The starting design is an antibody Fv with no settled position on its target, a DUF1877 domain-containing protein from Streptomycetaceae. All structures and changes in binding described here are predictions, not measurements.

Target sequence: MSLNVDTFIYEANGKWTLLEDPDDDYNKTRAGFESARQKLWGSAAVQALGAHFFPRLDGDNLQVEPGEIDDFLAECGAIRPHLDQLGEVSGYGTEYVTKCFNNIVAASVRAKAEGGGVIVW

Starting design: VH: QVQLVQSGAEVKKPGASVKVSCKASGYTFTSYDMNWVRQATGQGLEWMGWIEQFLGRTGYAQKFQGRVTMTRNTSISTAYMELSSLRSEDTAVYYCARTDDDLRDDDFAYWGQGTTVTVSS VL: QSVLTQPPSVSAAPGQKVTISCSGSSSKVFSLGVSWYQQLPGTAPKLLIYDNDKRPSGIPDRFSGSKSGTSATLGITGLQTGDEADYYCGTFISTDEYYVVFGGGTKLTVL

Here is the predicted structure of the unmutated complex.
Amino acid sequence: MSLNVDTFIYEANGKWTLLEDPDDDYNKTRAGFESARQKLWGSAAVQALGAHFFPRLDGDNLQVEPGEIDDFLAECGAIRPHLDQLGEVSGYGTEYVTKCFNNIVAASVRAKAEGGGVIVW
Amino acid sequence: QVQLVQSGAEVKKPGASVKVSCKASGYTFTSYDMNWVRQATGQGLEWMGWIEQFLGRTGYAQKFQGRVTMTRNTSISTAYMELSSLRSEDTAVYYCARTDDDLRDDDFAYWGQGTTVTVSS
Amino acid sequence: QSVLTQPPSVSAAPGQKVTISCSGSSSKVFSLGVSWYQQLPGTAPKLLIYDNDKRPSGIPDRFSGSKSGTSATLGITGLQTGDEADYYCGTFISTDEYYVVFGGGTKLTVL
Repeated sequence: MSLNVDTFIYEANGKWTLLEDPDDDYNKTRAGFESARQKLWGSAAVQALGAHFFPRLDGDNLQVEPGEIDDFLAECGAIRPHLDQLGEVSGYGTEYVTKCFNNIVAASVRAKAEGGGVIVW
Repeated sequence: QVQLVQSGAEVKKPGASVKVSCKASGYTFTSYDMNWVRQATGQGLEWMGWIEQFLGRTGYAQKFQGRVTMTRNTSISTAYMELSSLRSEDTAVYYCARTDDDLRDDDFAYWGQGTTVTVSS
Repeated sequence: QSVLTQPPSVSAAPGQKVTISCSGSSSKVFSLGVSWYQQLPGTAPKLLIYDNDKRPSGIPDRFSGSKSGTSATLGITGLQTGDEADYYCGTFISTDEYYVVFGGGTKLTVL
């Protein structure tokens, strides 16, 4: 039971589908342990950075719509300088937090390039 | 009440394949990753890989890449590990193992009883 | 070479204390915490310690864990003949790829 990040696009019928990554494996989609919802992404430390997207993971999926991707990437930019702190307060360590964070950013960059959105779930 | 019940012992010739099953009960199968670990006679534990059950994504230890396939059938709560091109070195007990939801992916709280696979000519 | 190194064997008398070490190749090896497993002869491994020093429900407090730098330690006090088993440390590695690694195991003999 772990969080995954995926890029999605809307189809003409209004439903969305996940974009397939030819090299996709669990190492590239992992966004954290399930406990990361409270200990990391929804933590007081992340909220204190002014984050509005990441805290949704405490209790729900994070679905970032195509029109929201630029705002989400800006939030990622605000978080990035603090990954050492987040590694410490979460108890996961910087390396794990950075890897999960980079997976989320990579999916978001892909979403921007494809005109799609991101879901973390 | 979590239980992992594995298929019975197998005897195989070199070059054959083996598929070990692990039937889960006492929890929501799709909510937890399954790990596979083997142990040759008189040897230590060796992690083989994992499968997350919701989307079926896998991550394999590099040693087994190209020879191992991990799958699941969610309708019967069963995970599978298939190892191909068997050699005598593959003679081992094979375990399925699950992590606890509140912990980390490296804390295997639940183990199957083990499946002995013997590869002999 | 080995990411996690354990002594091949340790021994002590009933009622005594023993420690089993698990040395990592770098301090980053244990960043996600260390777990310890007991394997009695002919059985599946059993989780004794997770996240360095926490015990699952049902594990008596005479089993303890600690971590410092590149080393993790399992402590067992009040040794019983039933503690004679193989003991493995394990950890989750997250450098380039996520994977699980175990130490080579330590055989505990209770004399």

Residues are numbered sequentially along each chain, and the antibody's are labelled heavy or light. Each design is made from, and compared with, the best one so far, called the template.

## Design 1: heavy R104Q and D105S, light S31N

Heavy R104Q and D105S remove charges from CDR-H3, while light S31N puts an amide in CDR-L1. The predicted effect is negative. Neither this design nor the template can be placed reliably on the target, so contacts offer no explanation.

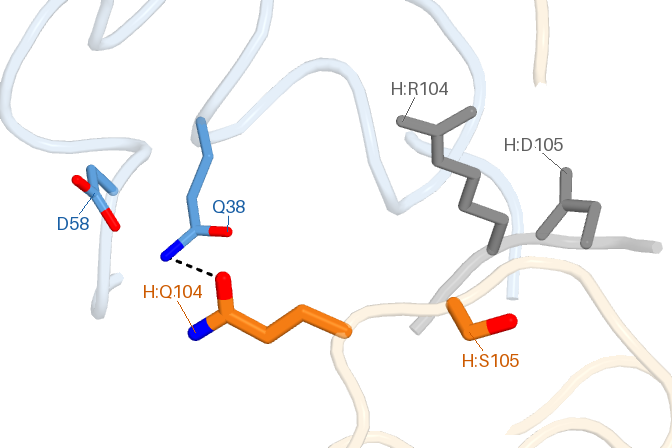
Heavy R104Q and D105S near target Q38 and D58, with the old binder laid onto the new pose, old side chains gray, new ones orange and target residues blue. Here and below, any dashes link polar atoms that lie close in one sampled model; the text counts only contacts that most of the models share.

## Design 2: heavy L55N, T58V and D105F

Combining heavy L55N and T58V in CDR-H2 with heavy D105F in CDR-H3 is expected to reduce affinity. The binding mode remains uncertain, and no single mutation can be blamed.

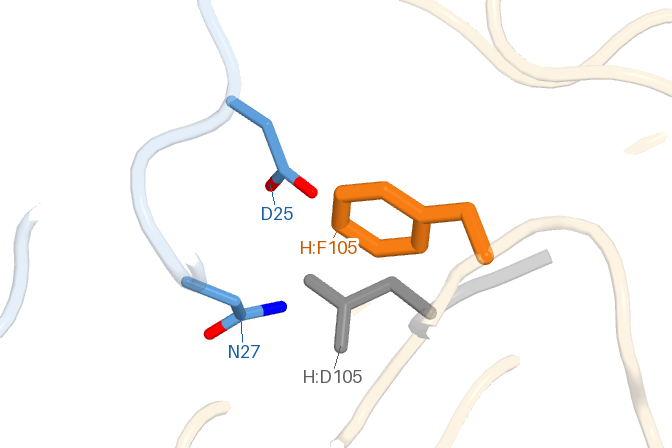
Heavy D105F near target D25 and N27, with the old binder laid onto the new pose.

## Design 3: heavy D105F

On its own, heavy D105F also has a negative predicted effect. An aromatic ring may suit this position less than a small acid does, but there is no trustworthy pose to show why.

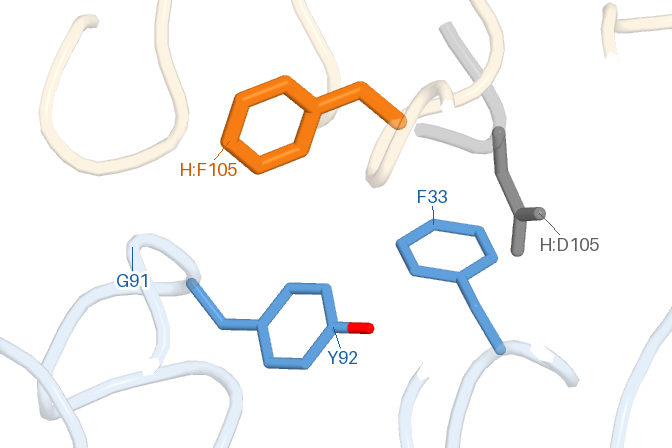
Heavy D105F near target F33, G91 and Y92, with the old binder laid onto the new pose.

## Design 4: heavy D33Q

Heavy D33Q trades an acid in CDR-H1 for a longer, neutral amide and is expected to reduce affinity. The antibody's position is still too uncertain to interpret, and the starting design remains the template.

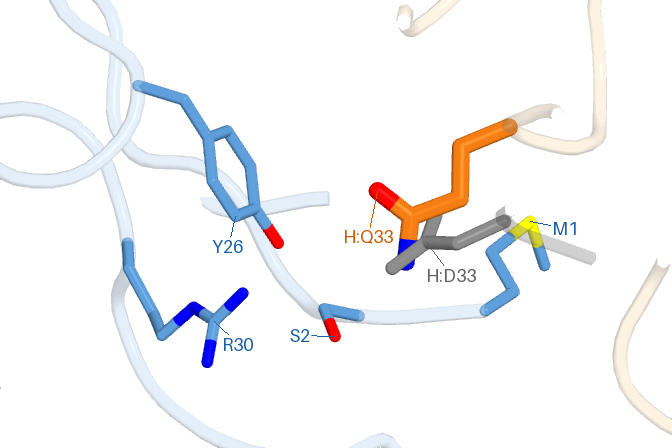
Heavy D33Q with target M1, S2, Y26 and R30.

## Design 5: light Y98F

Light Y98F removes a hydroxyl from CDR-L3, and the modelled interface improves greatly. The antibody now takes a definite pose. Light F98 nestles against target N27, R30, Y96, K99 and C100, with a backbone hydrogen bond to target N27.

Although arginine and lysine have charged tips, their hydrocarbon stems can line a pocket for a ring. Tyrosine's hydroxyl may be costly to bury there, or simply too bulky. This design becomes the template.

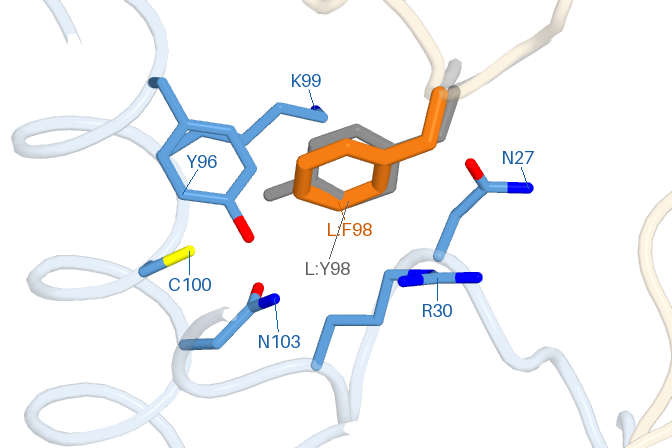
Light Y98F with target N27, R30, Y96, K99, C100 and N103.

## Design 6: heavy W50L

With heavy W50L in CDR-H2, the modelled interface deteriorates. Tryptophan rests against target Y26 and R30, whereas leucine reaches only Y26, and heavy D33 also stops packing against that tyrosine. Among these neighbours, the larger side chain seems to fill the space better. The template stays.

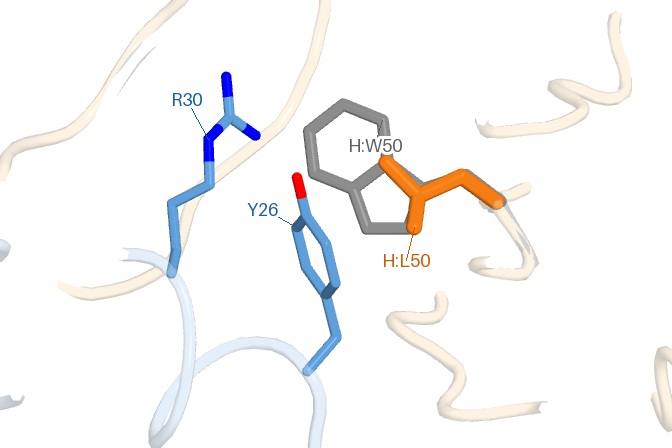
Heavy W50L with target Y26 and R30.

## Design 7: heavy L103T, light S94F and F98Y

Heavy L103T joins light S94F and the reversion light F98Y. The predicted effect is strongly negative.

Light Y98 keeps the backbone hydrogen bond to target N27, but its ring now lies against target R30 and F33. Light F94 takes over the contacts with target K99 and C100, where serine had touched only target Y96. Heavy T103 swaps leucine's packing against target S35 for a backbone hydrogen bond, and heavy T58 loses its backbone pairing with target D24 and Y26.

New polar contacts elsewhere apparently do not compensate. The two light-chain rings may compete for one pocket, though design 5 suggests the reversion is costly in itself.

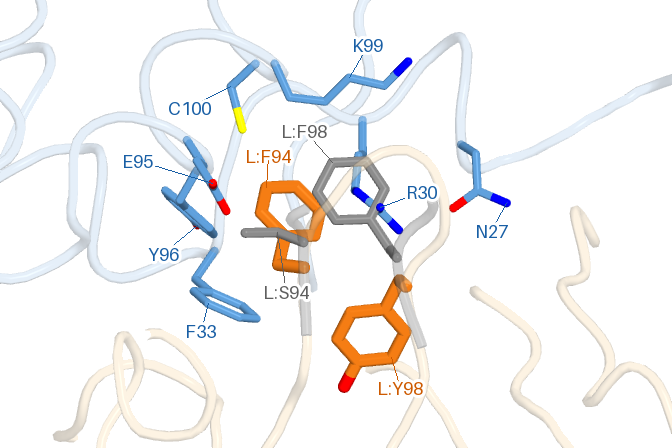
Light F98Y and S94F with target N27, R30, F33, E95, Y96, K99 and C100.

## Design 8: light F92Y, S94L and T95K

Light F92Y, S94L and T95K, all in CDR-L3, are expected to reduce affinity sharply. Light Y92 gains a hydrogen bond to target R30 but leaves target Y96. Light L94 reaches target E95 and K99 as well as Y96, while light K95 loses threonine's contact with target E95 despite its complementary charge.

The salt bridge from light K28 to target E95 also goes, as does light D96's backbone hydrogen bond to target K99. Together, the larger side chains probably unseat the loop.

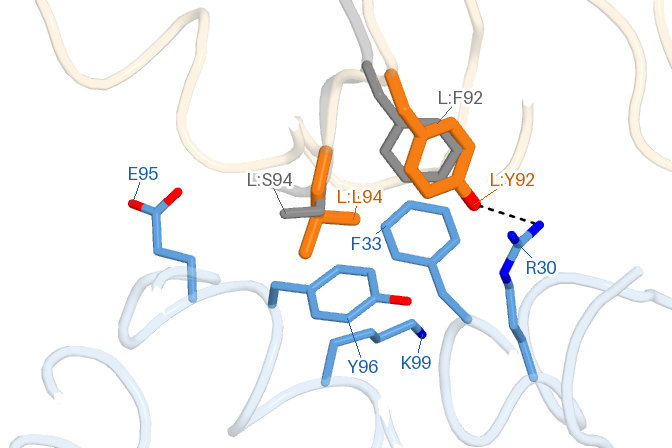
Light F92Y and S94L with target R30, F33, E95, Y96 and K99.

## Design 9: heavy R104G

Heavy R104G strips a side chain from CDR-H3 and is expected to enhance affinity. Neither residue makes lasting contact with the target, but the neighbours gain. Heavy D101 now touches target M1 and hydrogen-bonds to its backbone, and heavy D105 hydrogen-bonds to target S35.

Glycine allows backbone angles that other residues resist, which may let the loop settle closer. The mutation joins light Y98F in the template.

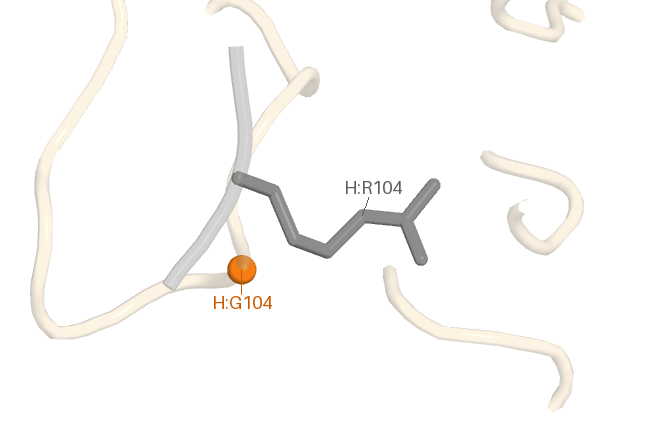
Heavy R104G, with the old binder laid onto the new pose and no target residue near enough to draw.

## Design 10: heavy W50L

Heavy W50L returns on the updated template, and the predicted effect is again negative. Leucine keeps tryptophan's contact with target Y26 but misses R30, a loss that the altered CDR-H3 does not appear to offset.

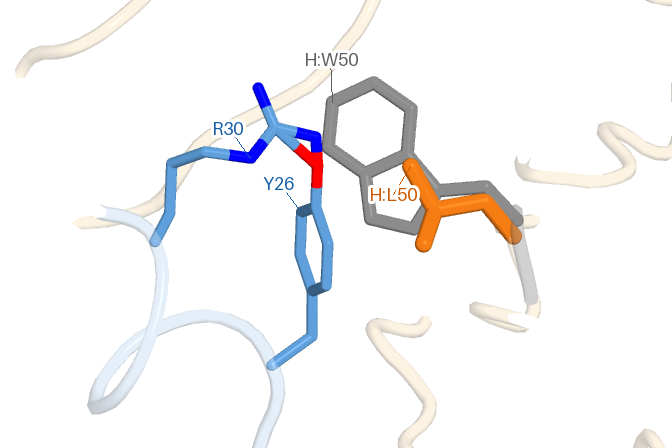
Heavy W50L beside target Y26 and R30.

## Design 11: light F98R

With light F98R, the modelled interface deteriorates severely. The ring that sat among target N27, R30, Y96, K99 and C100 is gone, and so is any reliable pose. Arginine would bring positive charge close to target R30 and K99, so repulsion plausibly adds to the lost packing.

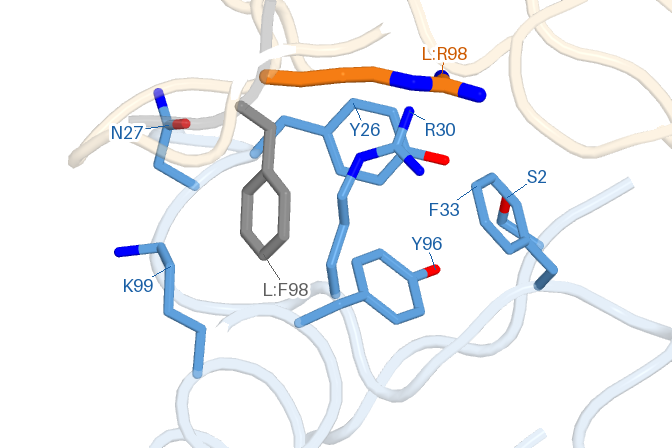
Light F98R laid onto the earlier design's pose, with target S2, Y26, N27, R30, F33, Y96 and K99.

## Design 12: heavy E52Q, light S94F and E97T

Heavy E52Q with light S94F and E97T is expected to reduce affinity greatly. Heavy Q52 meets target Y26 as glutamate did, light F94 adds contact with target E95, and light T97 only grazes target N27, where glutamate had packed.

Heavy R57 gains a salt bridge to target D24, but heavy T58 loses its backbone bond to that residue, and heavy D33 loses its salt bridge to target R30. This is another setback involving bulk at light 94, though that change is not isolated.

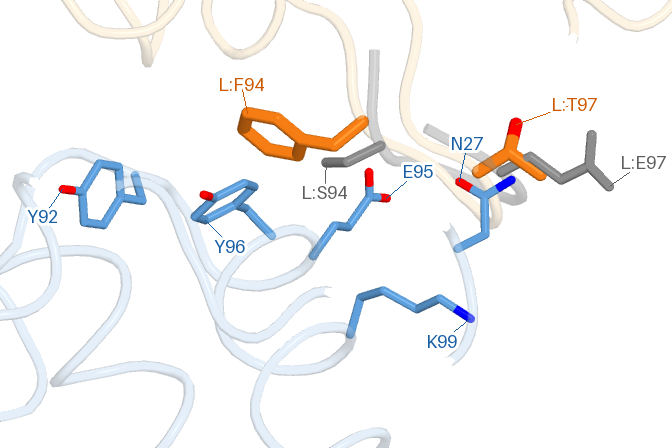
Light S94F and E97T with target N27, Y92, E95, Y96 and K99.

## Design 13: heavy W50L, E52N and Q53P

Heavy W50L, E52N and Q53P change CDR-H2 together, and the predicted effect is positive. Heavy L50 again reaches only target Y26. Heavy N52, however, keeps glutamate's packing against that tyrosine while adding a hydrogen bond to it and a contact with target M1. Heavy P53 just brushes target M1, where glutamine had no stable contact.

Heavy D33 gives up its salt bridge to target R30 and engages target M1 and the backbone of S2. Heavy Y32 leaves target M1, and heavy L55 shifts from target L18 to N4. The shorter asparagine and rigid proline may refit the loop around the target's N-terminus, but their contributions cannot be separated. All three mutations enter the template.

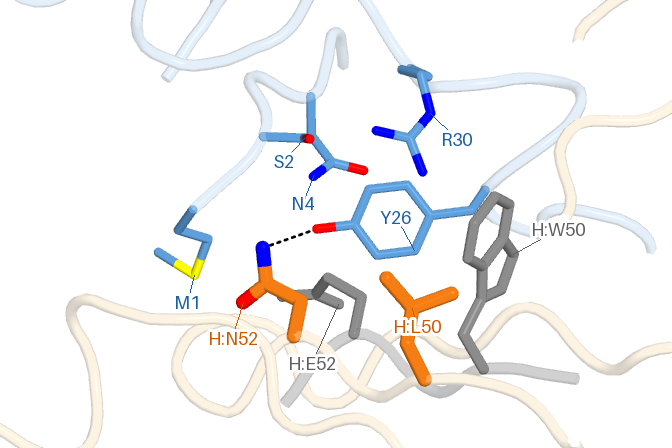
Heavy E52N and W50L with target M1, S2, N4, Y26 and R30.

## Design 14: heavy L50W

Heavy L50W restores tryptophan, and the modelled interface deteriorates. Contact with target R30 returns and heavy R57 gains contacts with target D24 and Y26, but heavy D33 loses its hydrogen bond to the backbone of target S2.

The contacts alone do not clearly explain this result. The preference at heavy 50 seems to depend on its neighbours: tryptophan beside heavy E52 and Q53, leucine beside heavy N52 and P53.

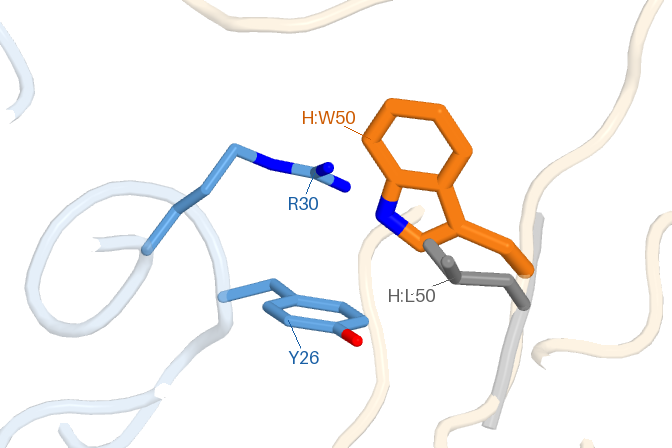
Heavy L50W with target Y26 and R30.

## What the predictions favor

Design 13 is the best of the series, with a well-defined pose and far better predicted binding than the start. It carries light Y98F and heavy W50L, E52N, Q53P and R104G.

Final design: VH: QVQLVQSGAEVKKPGASVKVSCKASGYTFTSYDMNWVRQATGQGLEWMGLINPFLGRTGYAQKFQGRVTMTRNTSISTAYMELSSLRSEDTAVYYCARTDDDLGDDDFAYWGQGTTVTVSS VL: QSVLTQPPSVSAAPGQKVTISCSGSSSKVFSLGVSWYQQLPGTAPKLLIYDNDKRPSGIPDRFSGSKSGTSATLGITGLQTGDEADYYCGTFISTDEFYVVFGGGTKLTVL

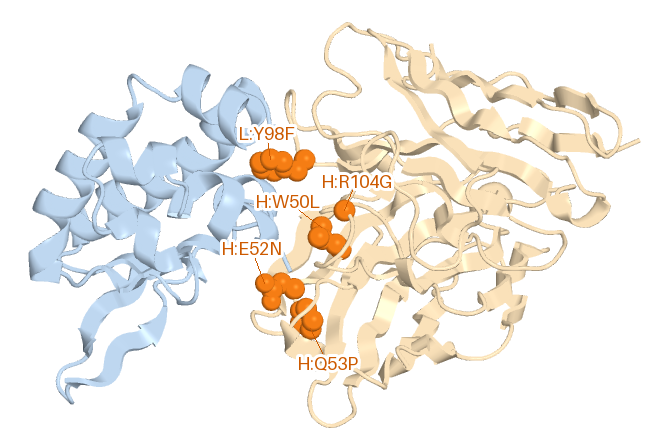
The final complex, with the target pale blue, the binder pale orange and side chains that differ from the start as orange spheres.

Above all, the predictions favor phenylalanine at light 98, a nonpolar ring against target N27, R30, Y96 and K99. Nearby, hydrophobic light L32 and F92 cover target F33 and Y96, while small, polar light S94 and T95 engage target E95.

On the heavy chain, they favor short hydrogen-bonding side chains, D33 and N52, around target M1 and Y26, accompanied by heavy L50 and P53. Heavy F54 and L55 cover target W121, heavy R57 forms a salt bridge with target D6, and heavy T58 pairs with the backbone of target Y26. Glycine at heavy 104 appears to help heavy D101 and D105 reach the target.

The changes to avoid are tyrosine or arginine at light 98, leucine at heavy 50 without the neighbouring mutations, and probably bulk at light 94. Heavy D33Q and D105F are also disfavored, though both are tested only on a template with no settled pose.